# Editing an antibody against a mycobacterial NTF2 family protein

The target is a nuclear transport factor 2 (NTF2) family protein from Mycobacterium sp.: MTDLAGSMGKLLAMWMDRDPQSRRSSIETYLAPDVEFRSPFGQARGYDELEKYSDFLQGKYPGTGFFVDGPVQVIGDYVRLPFVLKEHDGSTVATGQDFLRLAADGRAELMYAFFDE

The starting binder is an antibody Fv: VH: DVQLQESGPSLVKPSQTLSLTCSVTGDLSKVHLVSWIRKFPGNRLEYMGYVRIEGGTKYNPSLKSRISITRDTSKNQYYLDLNSVTTEDTATYYCANSRLDYWGQGTLVTVSA VL: DIVLTQSPATLSVTPGNSVSLSCRASQSIDVSLHWYQQKSHESPRLLIKYSYVLESGIPSRFRGRGRGTRFRLSINSVETEDFGMYFCQQDYIFPYTFGGGTKLEIK

Predicted starting complex, target first:
Amino acid sequence: MTDLAGSMGKLLAMWMDRDPQSRRSSIETYLAPDVEFRSPFGQARGYDELEKYSDFLQGKYPGTGFFVDGPVQVIGDYVRLPFVLKEHDGSTVATGQDFLRLAADGRAELMYAFFDE
Amino acid sequence: DVQLQESGPSLVKPSQTLSLTCSVTGDLSKVHLVSWIRKFPGNRLEYMGYVRIEGGTKYNPSLKSRISITRDTSKNQYYLDLNSVTTEDTATYYCANSRLDYWGQGTLVTVSA
Amino acid sequence: DIVLTQSPATLSVTPGNSVSLSCRASQSIDVSLHWYQQKSHESPRLLIKYSYVLESGIPSRFRGRGRGTRFRLSINSVETEDFGMYFCQQDYIFPYTFGGGTKLEIK
Repeated sequence: MTDLAGSMGKLLAMWMDRDPQSRRSSIETYLAPDVEFRSPFGQARGYDELEKYSDFLQGKYPGTGFFVDGPVQVIGDYVRLPFVLKEHDGSTVATGQDFLRLAADGRAELMYAFFDE
Repeated sequence: DVQLQESGPSLVKPSQTLSLTCSVTGDLSKVHLVSWIRKFPGNRLEYMGYVRIEGGTKYNPSLKSRISITRDTSKNQYYLDLNSVTTEDTATYYCANSRLDYWGQGTLVTVSA
Repeated sequence: DIVLTQSPATLSVTPGNSVSLSCRASQSIDVSLHWYQQKSHESPRLLIKYSYVLESGIPSRFRGRGRGTRFRLSINSVETEDFGMYFCQQDYIFPYTFGGGTKLEIK
């Protein structure tokens, strides 16, 4: 049995990872090489564009991190992943959820991020 | 590329409010918040605080009761107000983007009676 | 607040020689340490981000290293355009802070 909640937490943590080498390793571990990512702020296909999107997020939300914020739900290969964006002091900056489709190897090949208003 | 430019008075009297404007042009997609930084005589740099485009702020606790950073997104202008200034607030004031890779050219503000 | 201590305060060097500048943090900041150059009458210029990542457009003679509390900036074969002030900066914990600077000057 794969620890899906733990894996999703590590996937979320990559966005604000300040170490570029660690971040790239996490991206390659949890996302497929041909991943398609979309959010209200833009889109990214593949690893290089995901790193650019992470750079954008780190500029927009300095000193923050993404965390799992509730039950991770699974239907077949699809995952609903609730998240919270928190400042270092624990205060909430934003909340939302991701919808993922997992490839056969367990890496996300599709990821749509929805932020709550 | 992003261009930032500070403007405002070069001389302010003690006890008054120092008010500066940062005008931002160029690739605005790279600007998510604007920071204010000042450099004192003797080369000491201080990060003063920031305002996000959405309006959220964060202020250095050393300035919290005196500082206000605001913005007008329709004009792409960001404002620094520092209340109750003393001669110790004499510094060159800079605005910069969130990653501090784009800086304005700085404006020297002297606080003198 | 996280204190960044830069040493030496002044470093005199003949062009062509190499130098190493030190920045020490009062507590771990992982890799959240950035290096800036500031020449007279100019704004700070970002050289190195996240301890070791060279900013676009910065010559490869600049190199950063370190993690945790100890960080170094190396300049291989110093050129005359490199003289000026160098600052380290952390953005690990707010308020963000700068080091006191190292002046690089011609010997």

The site spans target residues R18 to Q21, F56, Q58 to G63, and E87 to D89, mostly in helices and loops. Numbering is sequential along each chain. All structures and outcomes here are computed predictions, not laboratory measurements. Each variant is built on, and compared with, the best design so far, called the template.

## Heavy-chain L33P

Can proline replace leucine in CDR-H1? This variant comes out behind in the prediction. L33 rests against target P62, while the proline version cannot be placed reliably. Proline may restrict the loop's backbone.

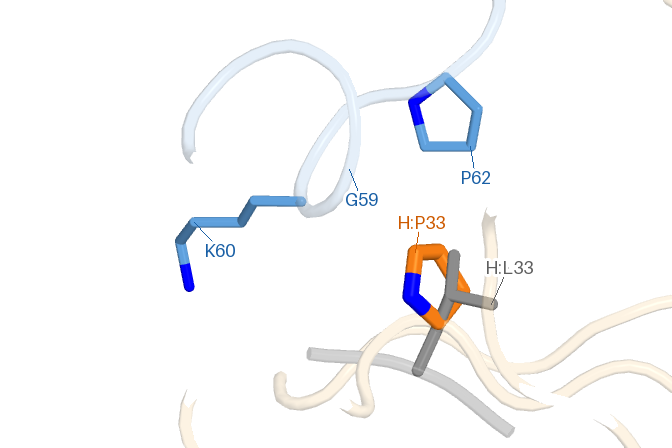
Heavy-chain L33P near target G59, K60 and P62, with the old side chain gray, the new one orange and target residues blue. Throughout, dashed lines are the polar contacts of just the one model drawn; the text goes by what most predictions agree on, which may be fewer bonds.

## Heavy-chain S98T

What does an extra methyl group do in CDR-H3? Predicted binding is reduced. S98 hydrogen-bonds to the backbone of target G59. Threonine keeps a hydroxyl, but its pose is too uncertain to explain the loss.

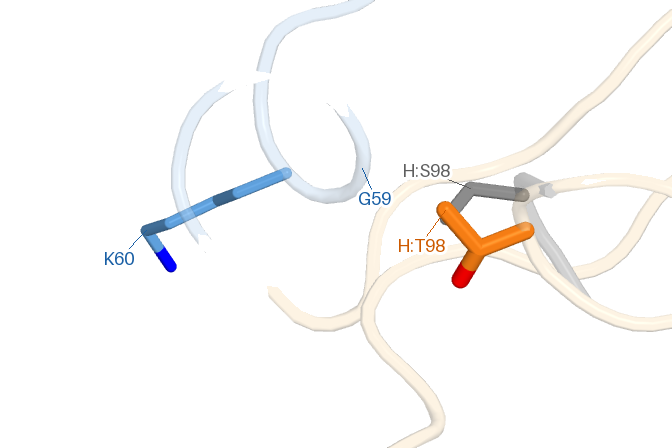
Heavy-chain S98T near target G59 and K60.

## Heavy-chain S98L

How about leucine there? It is predicted to bind worse. Its side chain cannot make serine's hydrogen bond to target G59, though no dependable structure emerges to confirm that as the cause.

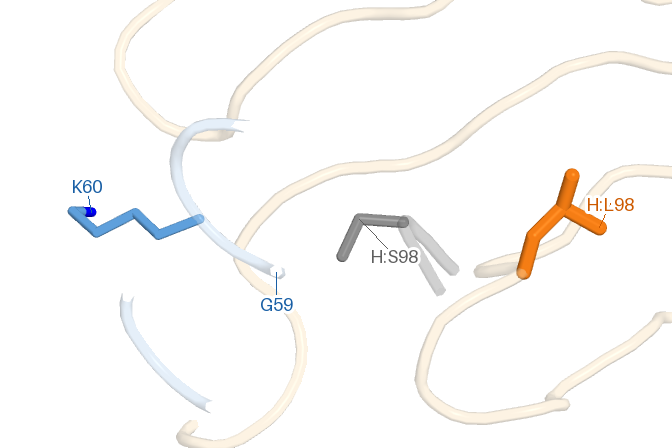
Heavy-chain S98L, overlaid on the template's pose, near target G59 and K60.

## Heavy-chain L33V + R52K

What follows from two conservative swaps? The pair is predicted to destabilize the complex. In the template, L33 meets target P62, while R52 in CDR-H2 hydrogen-bonds to the K60 backbone, leans on Y61 and forms a salt bridge with E87. Shorter side chains may reach less well, but the pose is unresolved and neither edit is isolated.

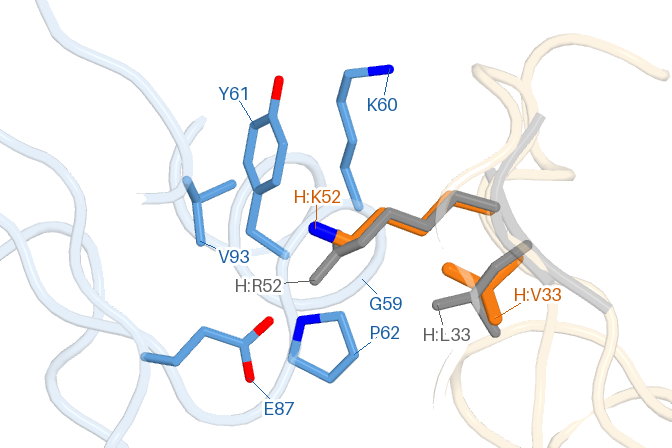
Heavy-chain L33V + R52K, overlaid on the template's pose, near target G59, K60, Y61, P62, E87 and V93.

## Heavy-chain R99N

What if a long, charged CDR-H3 residue becomes short and neutral? Predicted binding is greatly improved, and this becomes the template. R99 lies against target G59, which asparagine only grazes. Light-chain Y52 gains contact with target P20, while the heavy chain loses its R52 salt bridge to E87 and its S98 hydrogen bond to G59. These changes do not readily explain the gain.

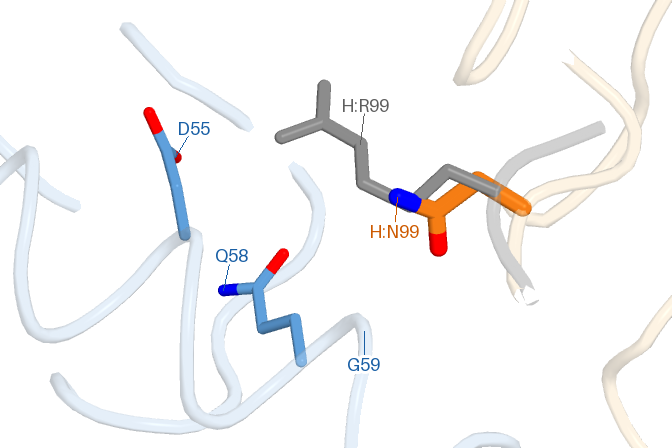
Heavy-chain R99N near target D55, Q58 and G59.

## Heavy-chain S98E

Does glutamate suit the neighboring position? It is predicted to weaken binding. E98 meets target G59 more fully than serine now does, and heavy-chain Y50 and light-chain Y50 reach P62 and P20, respectively. However, heavy-chain H32 loses G59, light-chain V31 loses R18 and light-chain Y92 loses H88. The larger, charged residue may shift the fit.

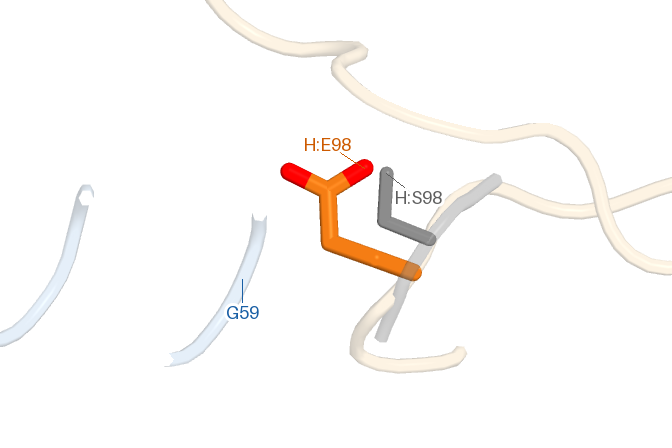
Heavy-chain S98E near target G59.

## Heavy-chain E54Y + light-chain Y52R

What happens when a tyrosine enters CDR-H2 and another leaves CDR-L2? The variant comes out behind in the prediction. Heavy-chain E54's salt bridge to target K60 disappears with no lasting replacement. Light-chain Y52 hydrogen-bonds to target D19 and the Q21 backbone and covers D19 to Q21, whereas arginine offers only a salt bridge to D19. Either loss could matter.

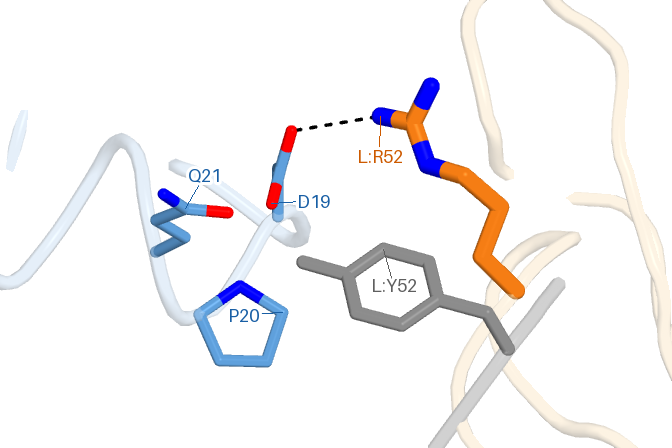
Light-chain Y52R near target D19, P20 and Q21.

## Light-chain V53L + I93A

How does growing one hydrophobic residue while trimming another fare? Predicted binding is reduced. In CDR-L2, leucine touches target P20 as valine does. In CDR-L3, alanine gives up isoleucine's contact with target H88, and light-chain Y52 also slips off Q21. The trimming is a plausible cause, but is not tested alone.

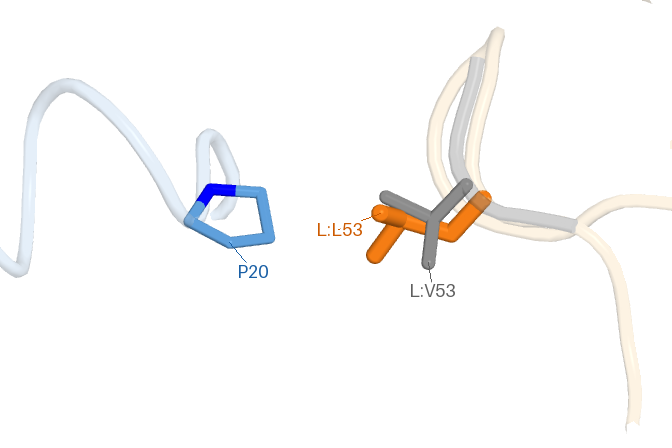
Light-chain V53L near target P20.

## Heavy-chain Y50R + N99R

What do arginines in CDR-H2 and CDR-H3 bring? Together they are predicted to bind far worse. R50 forms a salt bridge with target E87, which tyrosine only brushes. R99 lies against G59 and hydrogen-bonds to the D55 backbone. Other heavy-chain contacts appear too, though light-chain Y52 loses P20. The richer contacts do not explain the drop, but it fits the earlier benefit of removing R99.

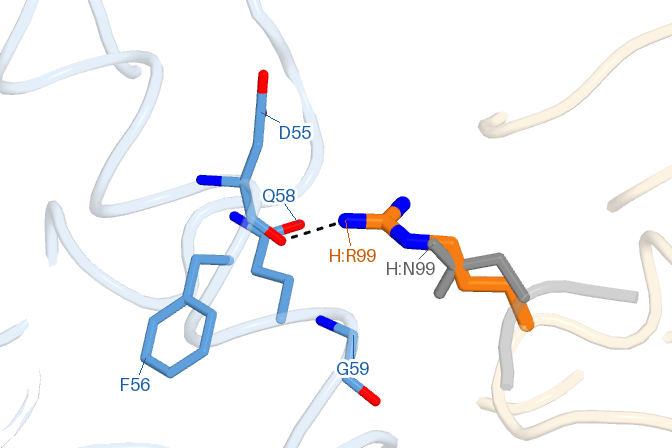
Heavy-chain N99R near target D55, F56, Q58 and G59.

## Heavy-chain R52I + light-chain Y52F

Can nonpolar residues stand in at these positions? The pair is predicted to destabilize the complex severely, leaving no trustworthy pose. The edits remove the groups that hydrogen-bond to the target's K60 backbone (heavy-chain R52) and to D19 and the Q21 backbone (light-chain Y52). Those bonds probably matter, though their shares cannot be separated.

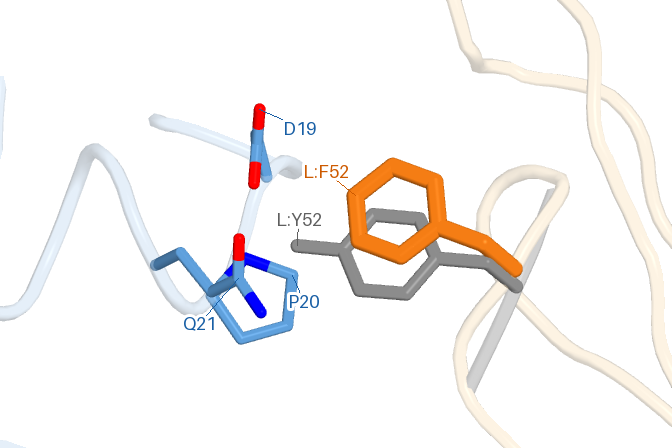
Light-chain Y52F, overlaid on the template's pose, near target D19, P20 and Q21.

## Light-chain Y92K

Can lysine replace this CDR-L3 tyrosine? It is predicted to weaken binding. The ring sits against target H88, whereas flexible lysine finds no consistent partner. Light-chain Y52 also loses P20.

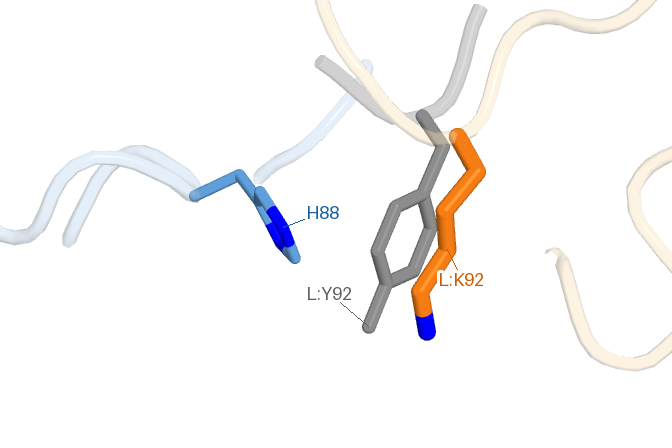
Light-chain Y92K near target H88.

## Light-chain Y92Q

And uncharged glutamine? Predicted binding is reduced here too. Q92 leaves target H88 and merely skims R18, while heavy-chain R52 trades its Y61 contact for the E87 salt bridge. Both replacements suggest that H88 favors a ring beside it.

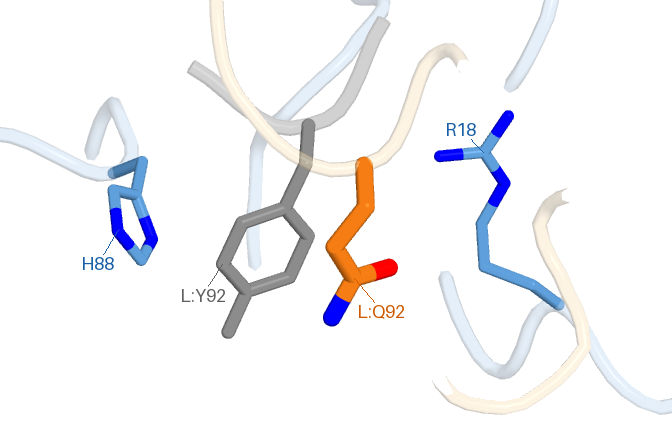
Light-chain Y92Q near target R18 and H88.

## Heavy-chain Y50G

What if this CDR-H2 side chain goes altogether? Predicted binding is essentially unchanged, and the template stays. Only a faint touch on target E87 is lost directly, and gains elsewhere at K60, G59 and P62 accompany losses at G59 and Q21. The ring seems to contribute little.

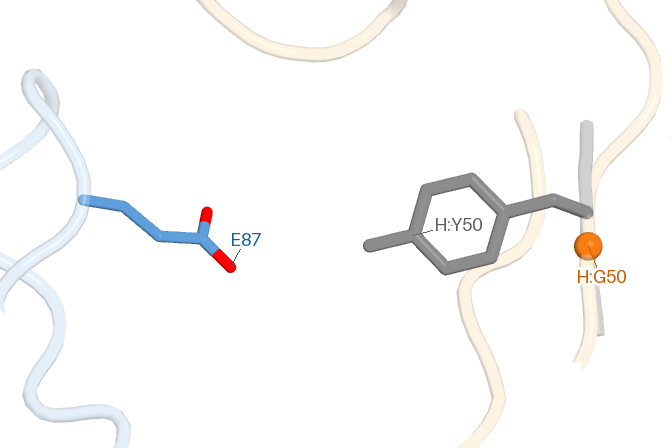
Heavy-chain Y50G near target E87.

## Light-chain Y96F

Does this CDR-L3 hydroxyl matter? Removing it is predicted to strengthen binding greatly, giving a new template. Both rings sit against target P62, and heavy-chain K58 gains contact with E87. A wholly nonpolar ring may suit the proline better, although the contacts change little for so large a gain.

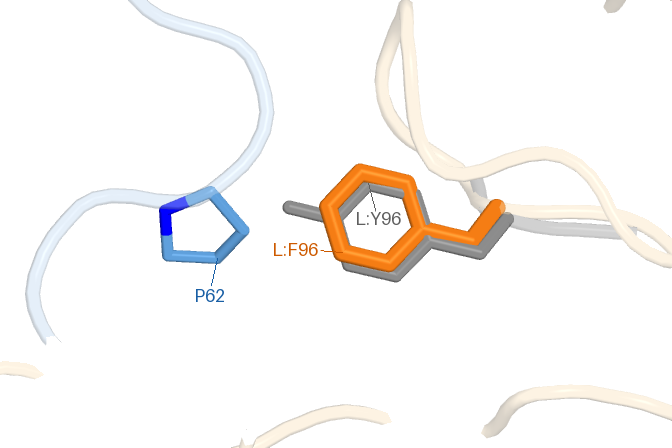
Light-chain Y96F near target P62.

## Heavy-chain S98T + light-chain S32D

How does threonine fare now, alongside an aspartate in CDR-L1? The pair comes out ahead in the prediction and is carried forward. T98 settles against target G59, which serine hardly reaches, while heavy-chain H32 lets go of it. D32 grazes target R18, as serine does, and now H88 too. Its charge may complement R18, but no salt bridge appears. S98T alone fell behind on the starting design, so the difference could come from S32D or the changed template.

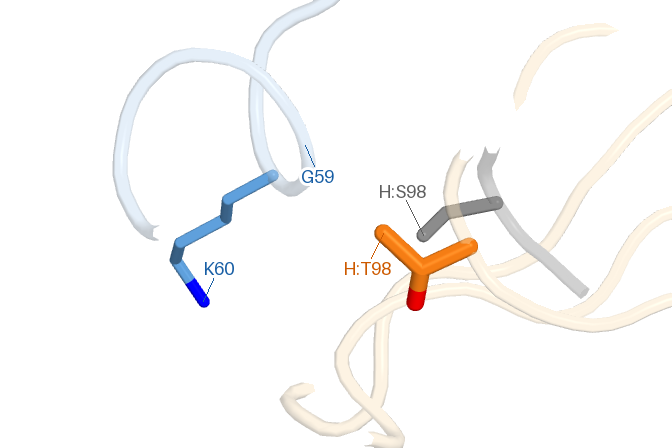
Heavy-chain S98T near target G59 and K60.

## Light-chain F96I

Is any hydrophobic residue enough here? Isoleucine is predicted to bind much worse. F96 rests on target P62, while the variant has no credible placement. Since tyrosine also keeps that contact, the flat aromatic ring probably matters.

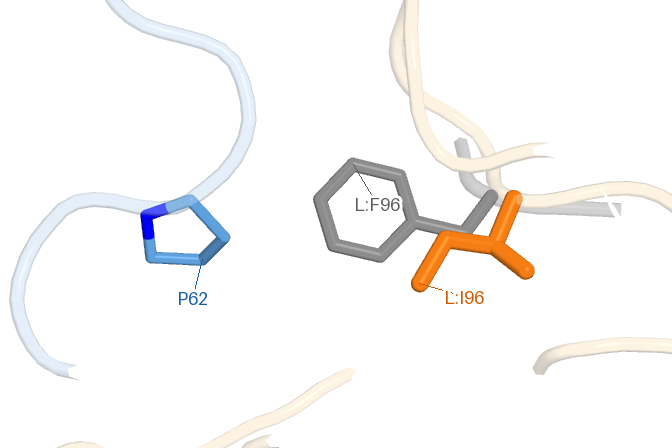
Light-chain F96I near target P62.

## Light-chain I93V

What does one carbon fewer do in CDR-L3? Predicted binding is about the same, so isoleucine stays. Valine only brushes target H88 and D89, suggesting that close contact with H88 from this position is not essential.

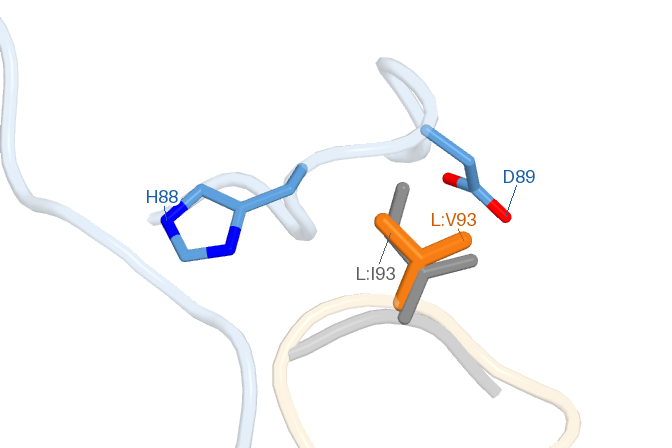
Light-chain I93V near target H88 and D89.

## What the target wants

The best design carries heavy-chain S98T + R99N and light-chain S32D + Y96F. It has a confidently modelled interface and is predicted to bind far better than the start: VH: DVQLQESGPSLVKPSQTLSLTCSVTGDLSKVHLVSWIRKFPGNRLEYMGYVRIEGGTKYNPSLKSRISITRDTSKNQYYLDLNSVTTEDTATYYCANTNLDYWGQGTLVTVSA VL: DIVLTQSPATLSVTPGNSVSLSCRASQSIDVDLHWYQQKSHESPRLLIKYSYVLESGIPSRFRGRGRGTRFRLSINSVETEDFGMYFCQQDYIFPFTFGGGTKLEIK

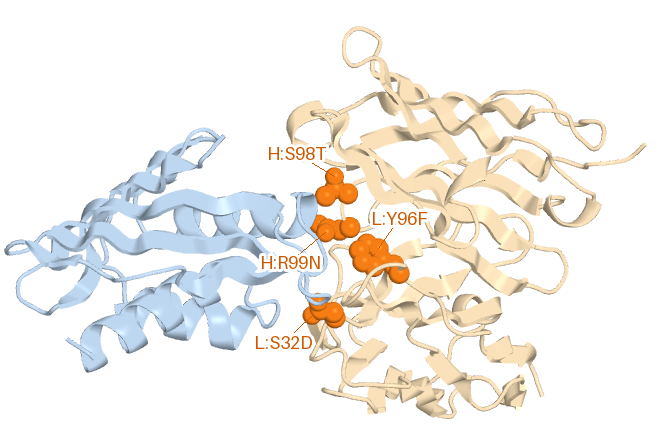
The final complex, with the target pale blue, the binder pale orange and side chains that differ from the start as orange spheres.

The predictions favor nonpolar cover for target P62, from heavy-chain L33 and especially an aromatic ring at light-chain 96, ideally phenylalanine. Target H88 is best met by light-chain Y92, with isoleucine or valine at 93. Near target G59, they favor asparagine over arginine at heavy-chain 99 and a small hydroxyl-bearing residue at 98, with threonine succeeding only in the later template alongside light-chain D32.

They also favor keeping the polar anchors, though these were edited only in pairs: heavy-chain R52 for the target's K60 backbone, heavy-chain E54 for K60's charge, and light-chain Y52 for D19 and Q21. The final salt bridges from heavy-chain K58 to E87 and D89, and from light-chain R67 to D19, remain untested.

The predictions argue against proline at heavy-chain 33, leucine or glutamate at heavy-chain 98, and losing the rings at light-chain 92 or 96. Nor does a new salt bridge guarantee a better predicted complex.